Student: The target is a DUF6894 family protein from Devosia: MSVFYFDVVQNGDLEIDHVGIECRNIEHAQAEAQRAAMEMAMELGASELVLKIVVADQNYRQVLWLTIMIASGEIQPLAETRH

The starting nanobody, numbered sequentially, is: QVQLVESGGGLVQAGGSLRLSCAASGRTSDIVITGWFRQAPGKEREIVGAIVIRRGEAYYADSVRGRVTISRDYAQNTVYLQMNSLKPEDTAVYYCAAAVPKGSRVSISEAGYDYWGQGTQVTVSS

Computed backbone of the complex, before any changes:
Amino acid sequence: MSVFYFDVVQNGDLEIDHVGIECRNIEHAQAEAQRAAMEMAMELGASELVLKIVVADQNYRQVLWLTIMIASGEIQPLAETRH
Amino acid sequence: QVQLVESGGGLVQAGGSLRLSCAASGRTSDIVITGWFRQAPGKEREIVGAIVIRRGEAYYADSVRGRVTISRDYAQNTVYLQMNSLKPEDTAVYYCAAAVPKGSRVSISEAGYDYWGQGTQVTVSS
């Protein structure tokens, strides 16, 4: 078990995690980052989103990152030509 | 409960260097991030950079990247802004600011800072 820090980058703003979460290993920390990113994306409910999590270990070294991107658009059918 | 005092400002010629200091007192163990900001006459205050105190990791605005270095001295509760290759457009009042815990994460943007110094004038002549 060791402490990992989950910094969040969104809309050009960086938020520093000063508390951290105890994880079994880096694989557990990666799963936690994935879960947290999905939760944040759902709570925001945005049709367009770029959310990045940067994970640091107990020595404050960055060890992994992930990004969630949501983009959407309507597809307009071609207008029918009148005969 | 945190007081910040900037020092080291003054008049310097273009191309010169200057080191600003931000001395913290009070509940200094609460400080998570110290930021440097500047405001030129008639302009909005802008970030110069910030340092995450416990990590020693610094972030810089694009306008000053490569010309400034932010560092800290834990023993003296002091953060430094080293500015090199100074230009007349660097003329401004420079402020330091401190962010303390308000949740598990703290933003480096201007709105995230709770305590501000009074500022120190830097004037760069041609």
């Amino acid at each position: 078990m060791s402490v990992f820090y989950f910094d969040v980058v969104q809309n050009g703003d960086l938020e520093i995690d000063h508390v951290g979460i105890e994880c079994r290993n880096i694989e557990h920390a990666q799963a936690e980052a994935q879960r947290a990113a999905m939760e944040m994306a759902m709570e925001l409910g945005a049709s367009e989103l770029v959310l990045k999590i940067v994970v640091a270990d107990q020595n404050y070294r960055q060890v992994l990152w992930l990004t969630i991107m949501i983009a959407s658009g309507e597809i307009q059918p071609l207008a029918e030509t009148r005969h | 409960q945190v007081q910040l005092v900037e020092s080291g400002g003054g008049l310097v010629q273009a191309g010169g260097s200057l080191r600003l200091s931000c001395a913290a007192s009070g509940r200094t163990s609460d400080i998570v991030i110290t930021g440097w900001f500047r405001q030129a006459p008639g302009k909005e205050r802008e970030i110069v950079g910030a340092i995450v105190i416990r990590r020693g990791e610094a972030y810089y605005a694009d306008s000053v990247r490569g010309r400034v270095t932010i560092s800290r001295d834990y023993a003296q509760n002091t953060v430094y802004l080293q500015m090199n290759s100074l230009k007349p457009e660097d003329t401004a009042v420079y402020y330091c600011a401190a962010a303390v815990p308000k949740g598990s994460r703290v933003s480096i943007s201007e709105a995230g800072y709770d305590y501000w110094g009074q500022g120190t004038q830097v004037t760069v002549s041609s």

Tutor: All the structures and binding effects we discuss are inferred by computation, not observed.

Student: What does V52M+R55P+P101A+G103N do to the nanobody?

Tutor: Predicted affinity falls sharply, and the mutant cannot be placed reliably on the target. In the parent, R55 in CDR2 forms a salt bridge with target D7, hydrogen-bonds to the D17 backbone and rests against Y60. Proline offers neither charge nor donor, a plausible cause, though V52 beside target I16 and P101 and G103 beside H18 change too.

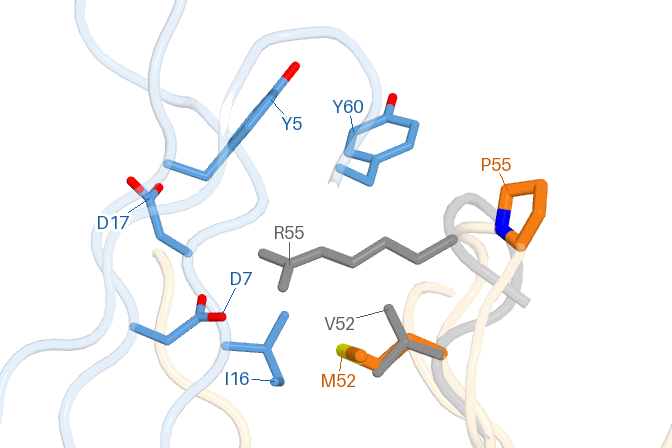
R55P and V52M laid onto the parent's pose near target D7, I16, D17 and Y60, with old side chains gray, new ones orange and target residues blue. These views use one predicted model apiece and draw its polar contacts as dashes; the discussion ignores those that don't recur across predictions.

Student: How about V32L+Y59D+V106S+S107W?

Tutor: Computed binding goes far down, with no trustworthy pose. The parent's Y59 covers target L14 and I16, a greasy patch that probably suits aspartate poorly. In CDR3, V106 pairs its backbone with target I16 and S107 hydrogen-bonds to D13, where tryptophan may be too bulky.

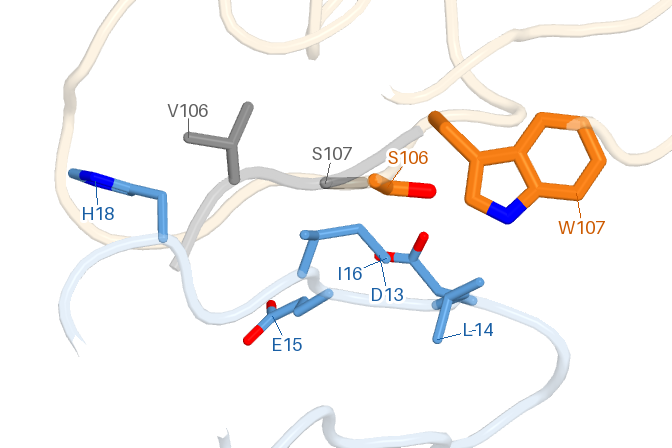
S107W and V106S overlaid on the parent's pose, with target D13, L14, E15 and I16.

Student: And R54Y+S104T+S107H+S109G?

Tutor: The modelled interface deteriorates badly, leaving the binding mode uncertain. The parent's R54 and S109 only graze the target, whereas S104 bonds to the backbone of target H18 and S107 to D13. Disturbing those serines may matter most, but the mutations are not separated.

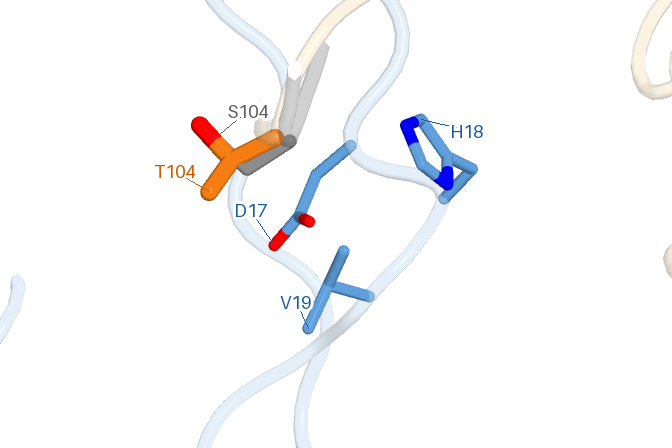
S104T beside target D17, H18 and V19.

Student: What happens with Y59L+S109D?

Tutor: Predicted affinity falls. The binder's tyrosine spans target L14 and I16, while leucine reaches only L14, so less hydrophobic surface appears covered. D109, like the serine, just brushes target D13, though bringing acids together could also cost something.

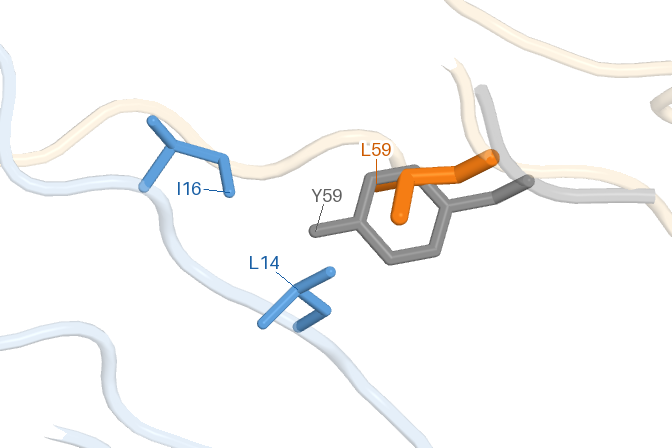
Y59L with target L14 and I16.

Student: What of I33T+E57Y+S104F+R105L?

Tutor: It is computed to be very unfavorable, and no dependable complex emerges. The parent's R105 lies along target V8, E15, I16 and D17, forming a salt bridge with E15. Leucine lacks that reach and charge. Threonine also offers target I16 less hydrocarbon than the CDR1 residue I33, so several losses may combine.

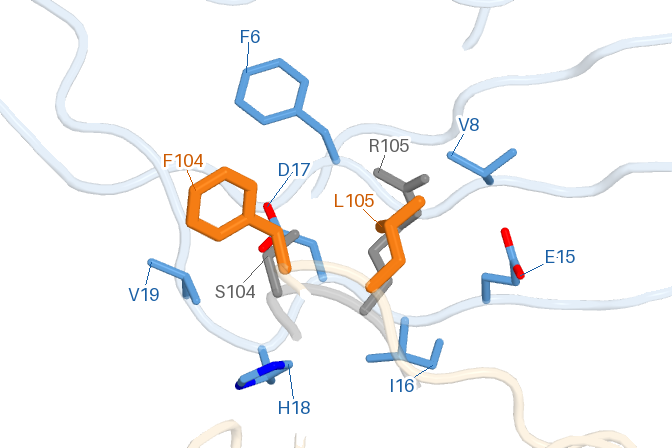
R105L and S104F among target V8, E15, I16, D17 and H18.

Student: Suppose we take R54E+I108E?

Tutor: That mutant is far inferior by the score, and its placement is unresolved. The binder's I108 pairs backbones with target L14 and leans on that leucine. Glutamate could keep the backbone bond, but is a poor hydrophobic partner. Both mutations also add negative charge toward an acidic surface, which may repel it.

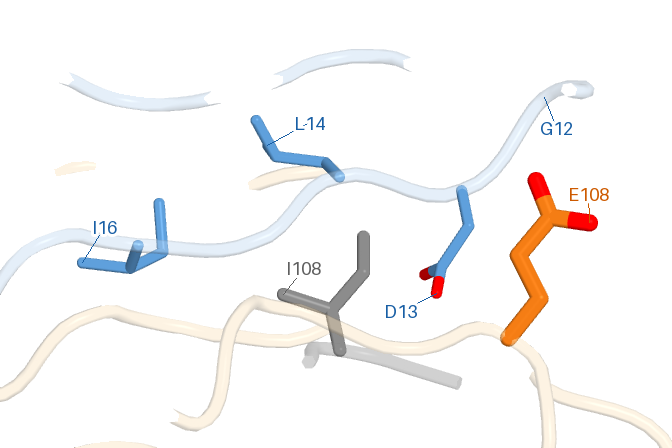
I108E superimposed on the parent's pose near target D13, L14 and I16.

Student: How does V32I+R54N fare?

Tutor: Predicted affinity rises, and this becomes the parent. The binder's I32 sits against target H18 as valine did, perhaps filling the space better, and N54 skims Y60 as arginine did. Binder S104 even loses a hydrogen bond to H18, while keeping their backbone pairing. The contacts don't explain the gain.

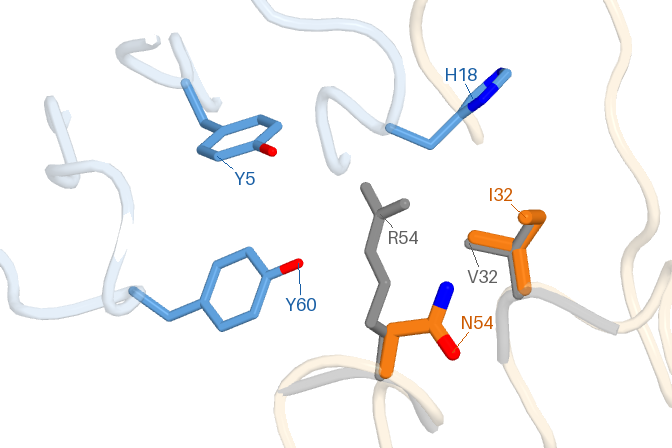
V32I and R54N with target Y5, H18 and Y60.

Student: What does G103F+S104G do?

Tutor: Computed binding goes down. The binder's G103 makes a backbone hydrogen bond to target H18, but F103 has no lasting contact. G104 still bonds to H18, yet gives up the backbone pairing and the contact with V19. Binder K102 gains a bond to H18 as P101 slips off it, suggesting that the loop settles less snugly.

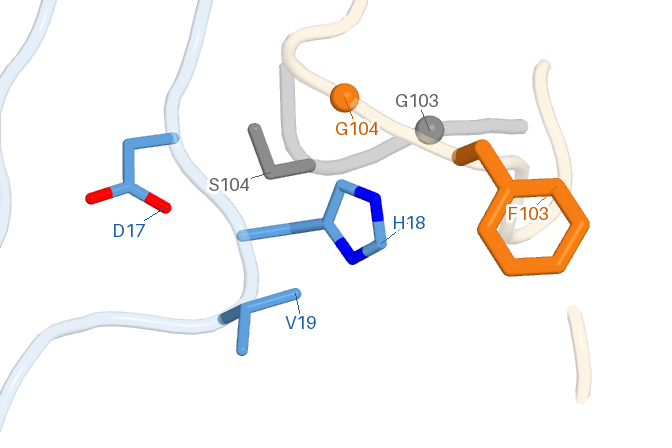
S104G and G103F next to target D17, H18 and V19.

Student: And I32V+N54E+K102P+E110L?

Tutor: Predicted affinity drops steeply, with no credible docking arrangement. The binder returns to valine against target H18, and the other replaced residues touch the target lightly or not steadily, so lost contacts explain little. Proline might distort CDR3, or E54 might be unwelcome near the target's acids.

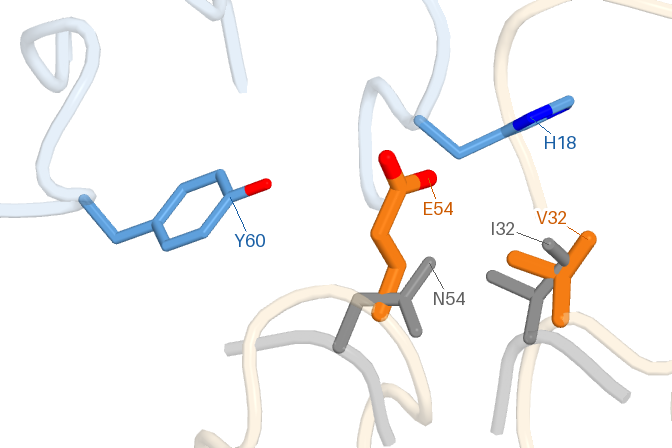
I32V and N54E near target H18 and Y60.

Student: What about G103P+R105K+V106T+S107R?

Tutor: The modelled interface deteriorates severely, and the pose is left in doubt. These binder residues run along the target from H18 back to D13. Proline restricts the backbone where glycine bonds to H18, and lysine keeps arginine's charge without its flat, multi-donor tip. Either could upset the fit, as could the neighboring mutations.

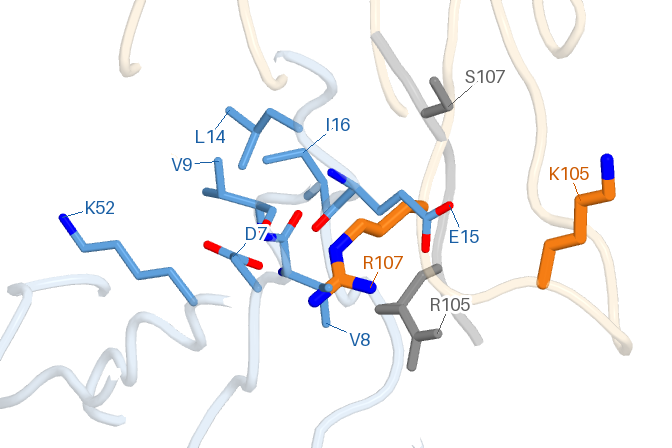
S107R and R105K laid over the parent's pose, with target V8, L14, E15 and I16.

Student: How does I33F+S109D compare?

Tutor: It is inferior by the score. The binder's F33 meets target I16 just as isoleucine does. D109 now presses against target D13, where serine made only glancing contact, putting like charges close together. Repulsion is a reasonable inference, consistent with Y59L+S109D, although S109D never appears alone.

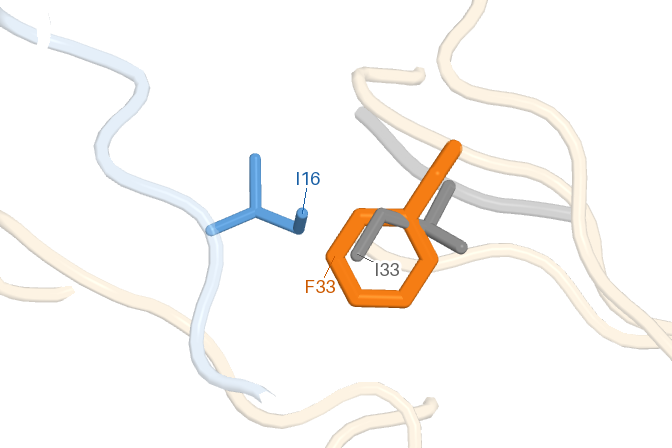
I33F beside target I16.

Student: What comes of V52L+R55S+P101M+I108R?

Tutor: Computed binding goes down heavily, and the complex has no reliable geometry. Serine is too short and uncharged to replace binder R55 at target D7, while R108 puts a charge where isoleucine meets target L14. The parent's contacts from V52 to I16 and P101 to H18 may suffer as well.

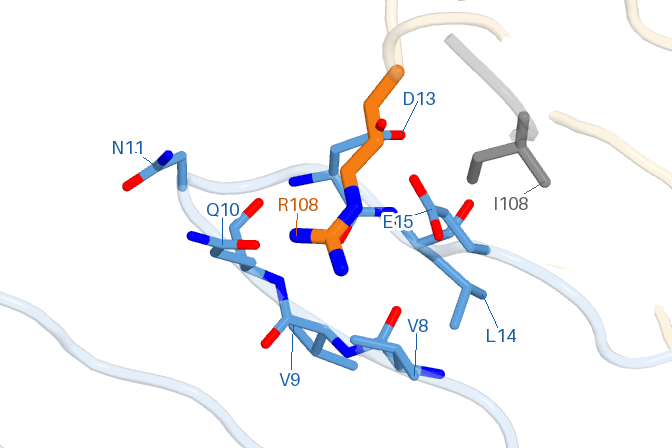
I108R overlaid on the parent's pose near target D13, L14 and E15.

Student: And S104L+R105A?

Tutor: The pair is computed to be strongly unfavorable. A105 loses the salt bridge to target E15 and the broad contact from V8 to D17. L104 no longer pairs backbones with target H18 and only grazes V19. Binder K102 picks up a bond to H18 while P101 loses its contact. The middle of CDR3 seems to loosen without its arginine and serine.

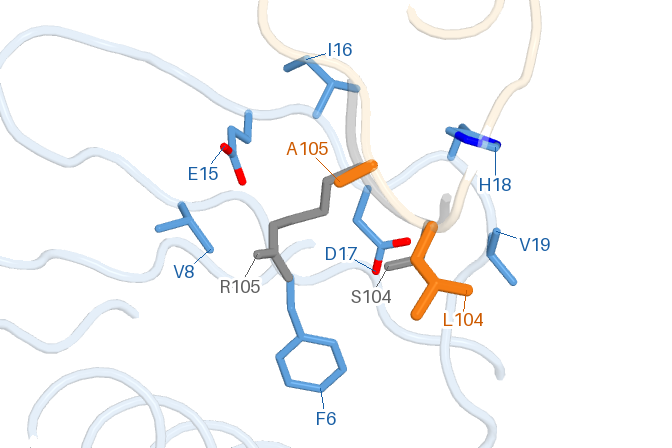
R105A and S104L with target V8, E15, I16, D17, H18 and V19.

Student: What does P101V+G103S+R105Y+I108F give?

Tutor: A large fall in predicted affinity, without a convincing pose. Tyrosine is big, but cannot reproduce the salt bridge from binder R105 to target E15. The parent's contacts with target H18 and L14 are also at stake, so the blame cannot be assigned.

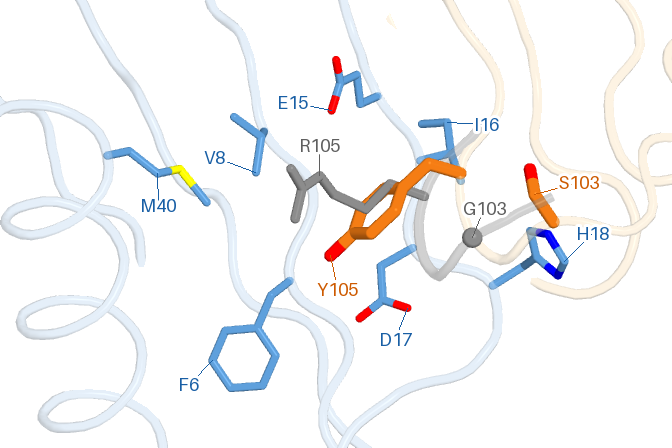
R105Y and G103S near target V8, E15, D17 and H18.

Student: How about I108Y+S109P?

Tutor: The modelled interface deteriorates greatly. Y108 keeps the backbone pairing with target L14, but its side chain contacts I16 and H18 instead, hydrogen-bonding to the histidine. P109 remains peripheral. CDR2 gains contacts with target Y5, D7 and Q62, yet binder I33 loses I16, and P101 and G103 lose H18. The ring may be displacing the binder's own residues.

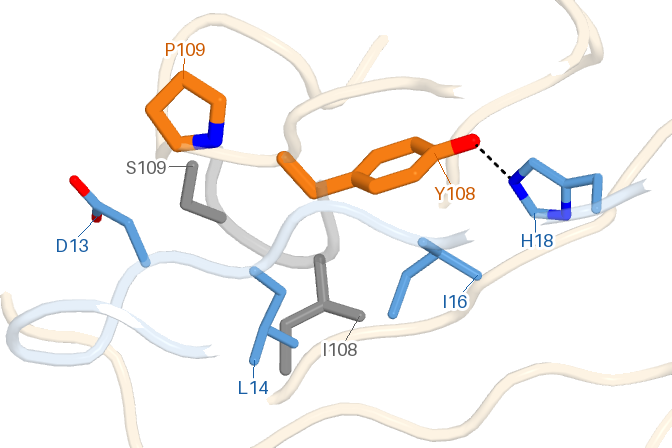
I108Y and S109P with target D13, L14, I16 and H18.

Student: And N54D+R55G+G103D+S104N?

Tutor: Predicted affinity falls a long way. The binder's D103 and N104 preserve the contacts with target H18 and V19, and D54 loses only a faint brush with Y60. G55, however, gives up the salt bridge to target D7 and the bond to D17, and hardly reaches Y60. That is the likeliest cause, perhaps compounded by the added acids.

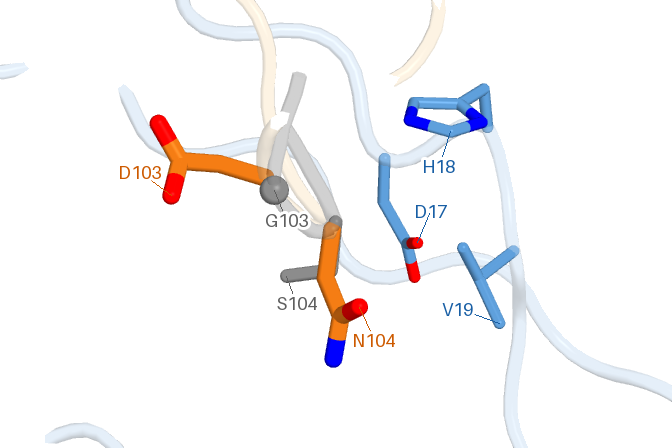
S104N and G103D beside target D17, H18 and V19.

Student: What happens with I32L+I33L+N54R+S107T?

Tutor: Computed binding goes up, making this the parent. The leucines keep the contacts with target H18 and I16, the restored R54 lightly touches H18 and Y60, and T107 retains a hydroxyl bonded to D13. New hydrogen bonds join binder E57 to target Q62, the K102 backbone to H18, and S109 to D13, while P101 eases off H18. These conservative swaps may seat the loops better, but none can be credited alone.

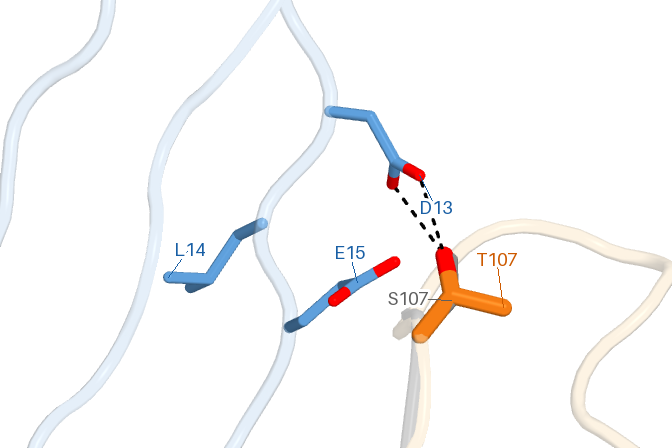
S107T with target D13, L14 and E15.

Student: What of R55F+E57M+P101A+T107N?

Tutor: It is much inferior by the score, and no clear binding mode results. Phenylalanine might lie against target Y60, but cannot supply binder R55's polar bonds to D7 and D17. Methionine is a poor substitute for binder E57 in bonding to Q62, and asparagine alters the group facing target D13.

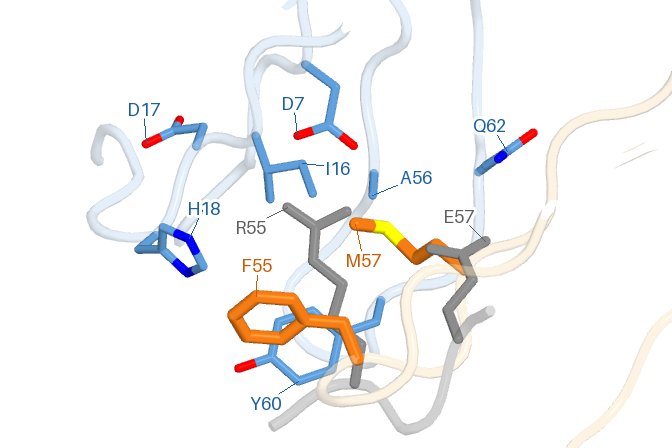
R55F and E57M near target D7, D17, Y60 and Q62.

Student: And L32P+R54L+Y59S+I108F?

Tutor: Computed binding goes down sharply. S59 no longer holds target L14 or I16, and F108 shifts to I16, losing the backbone pairing with L14. P32 still meets target H18, L54 gains Y5 and Y60, and binder R55 and E57 add some packing. But binder L33 leaves I16, and the E57 and K102 hydrogen bonds vanish. The rearranged contacts apparently cannot make up for letting go of L14.

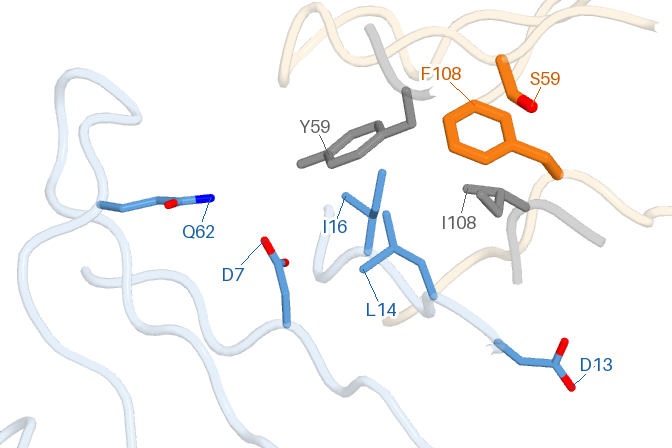
I108F and Y59S with target D13, L14 and I16.

Student: Which design comes out best overall?

Tutor: The I32L+I33L+N54R+S107T mutant. Position 54 ends where it began, so the net change is V32L+I33L+S107T. Its predicted affinity is above the starting design's, and its interface is modelled with confidence. The sequence is: QVQLVESGGGLVQAGGSLRLSCAASGRTSDILLTGWFRQAPGKEREIVGAIVIRRGEAYYADSVRGRVTISRDYAQNTVYLQMNSLKPEDTAVYYCAAAVPKGSRVTISEAGYDYWGQGTQVTVSS

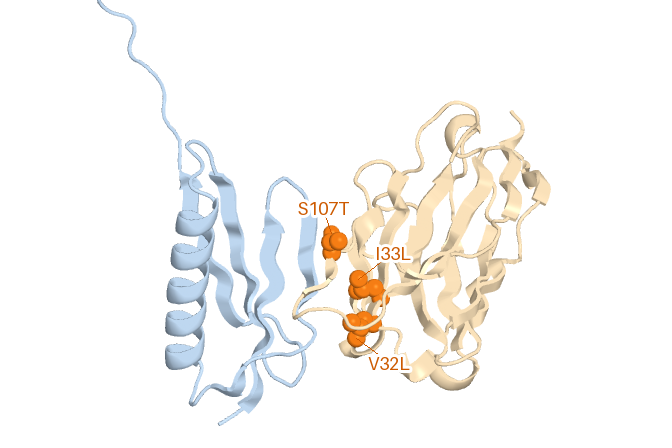
The whole final complex, with the target pale blue, the binder pale orange and side chains that differ from the start as orange spheres.

Student: What does this target want from a binder?

Tutor: The predictions favor a CDR3 that runs along the target's strand and adjoining loop, pairing the backbones of binder S104, V106 and I108 with target H18, I16 and L14. They favor arginines at binder 55 and 105, for target D7 and E15. Every mutant replacing either fares much worse, though always alongside other mutations.

Around target L14 and I16, they favor hydrophobic cover: aliphatic side chains at binder 33, 52 and 108, and tyrosine at 59. Target H18 suits an aliphatic neighbor at binder 32, with glycine at 103. Small hydroxyl side chains at binder 107 and 109 suit target D13, and E57 adds a bond to Q62.

The patterns to avoid, by these predictions, are extra acids near this acidic face, especially beside target D13, charged or aromatic residues at binder 108, a smaller residue at 59, and changes that break the backbone pairing.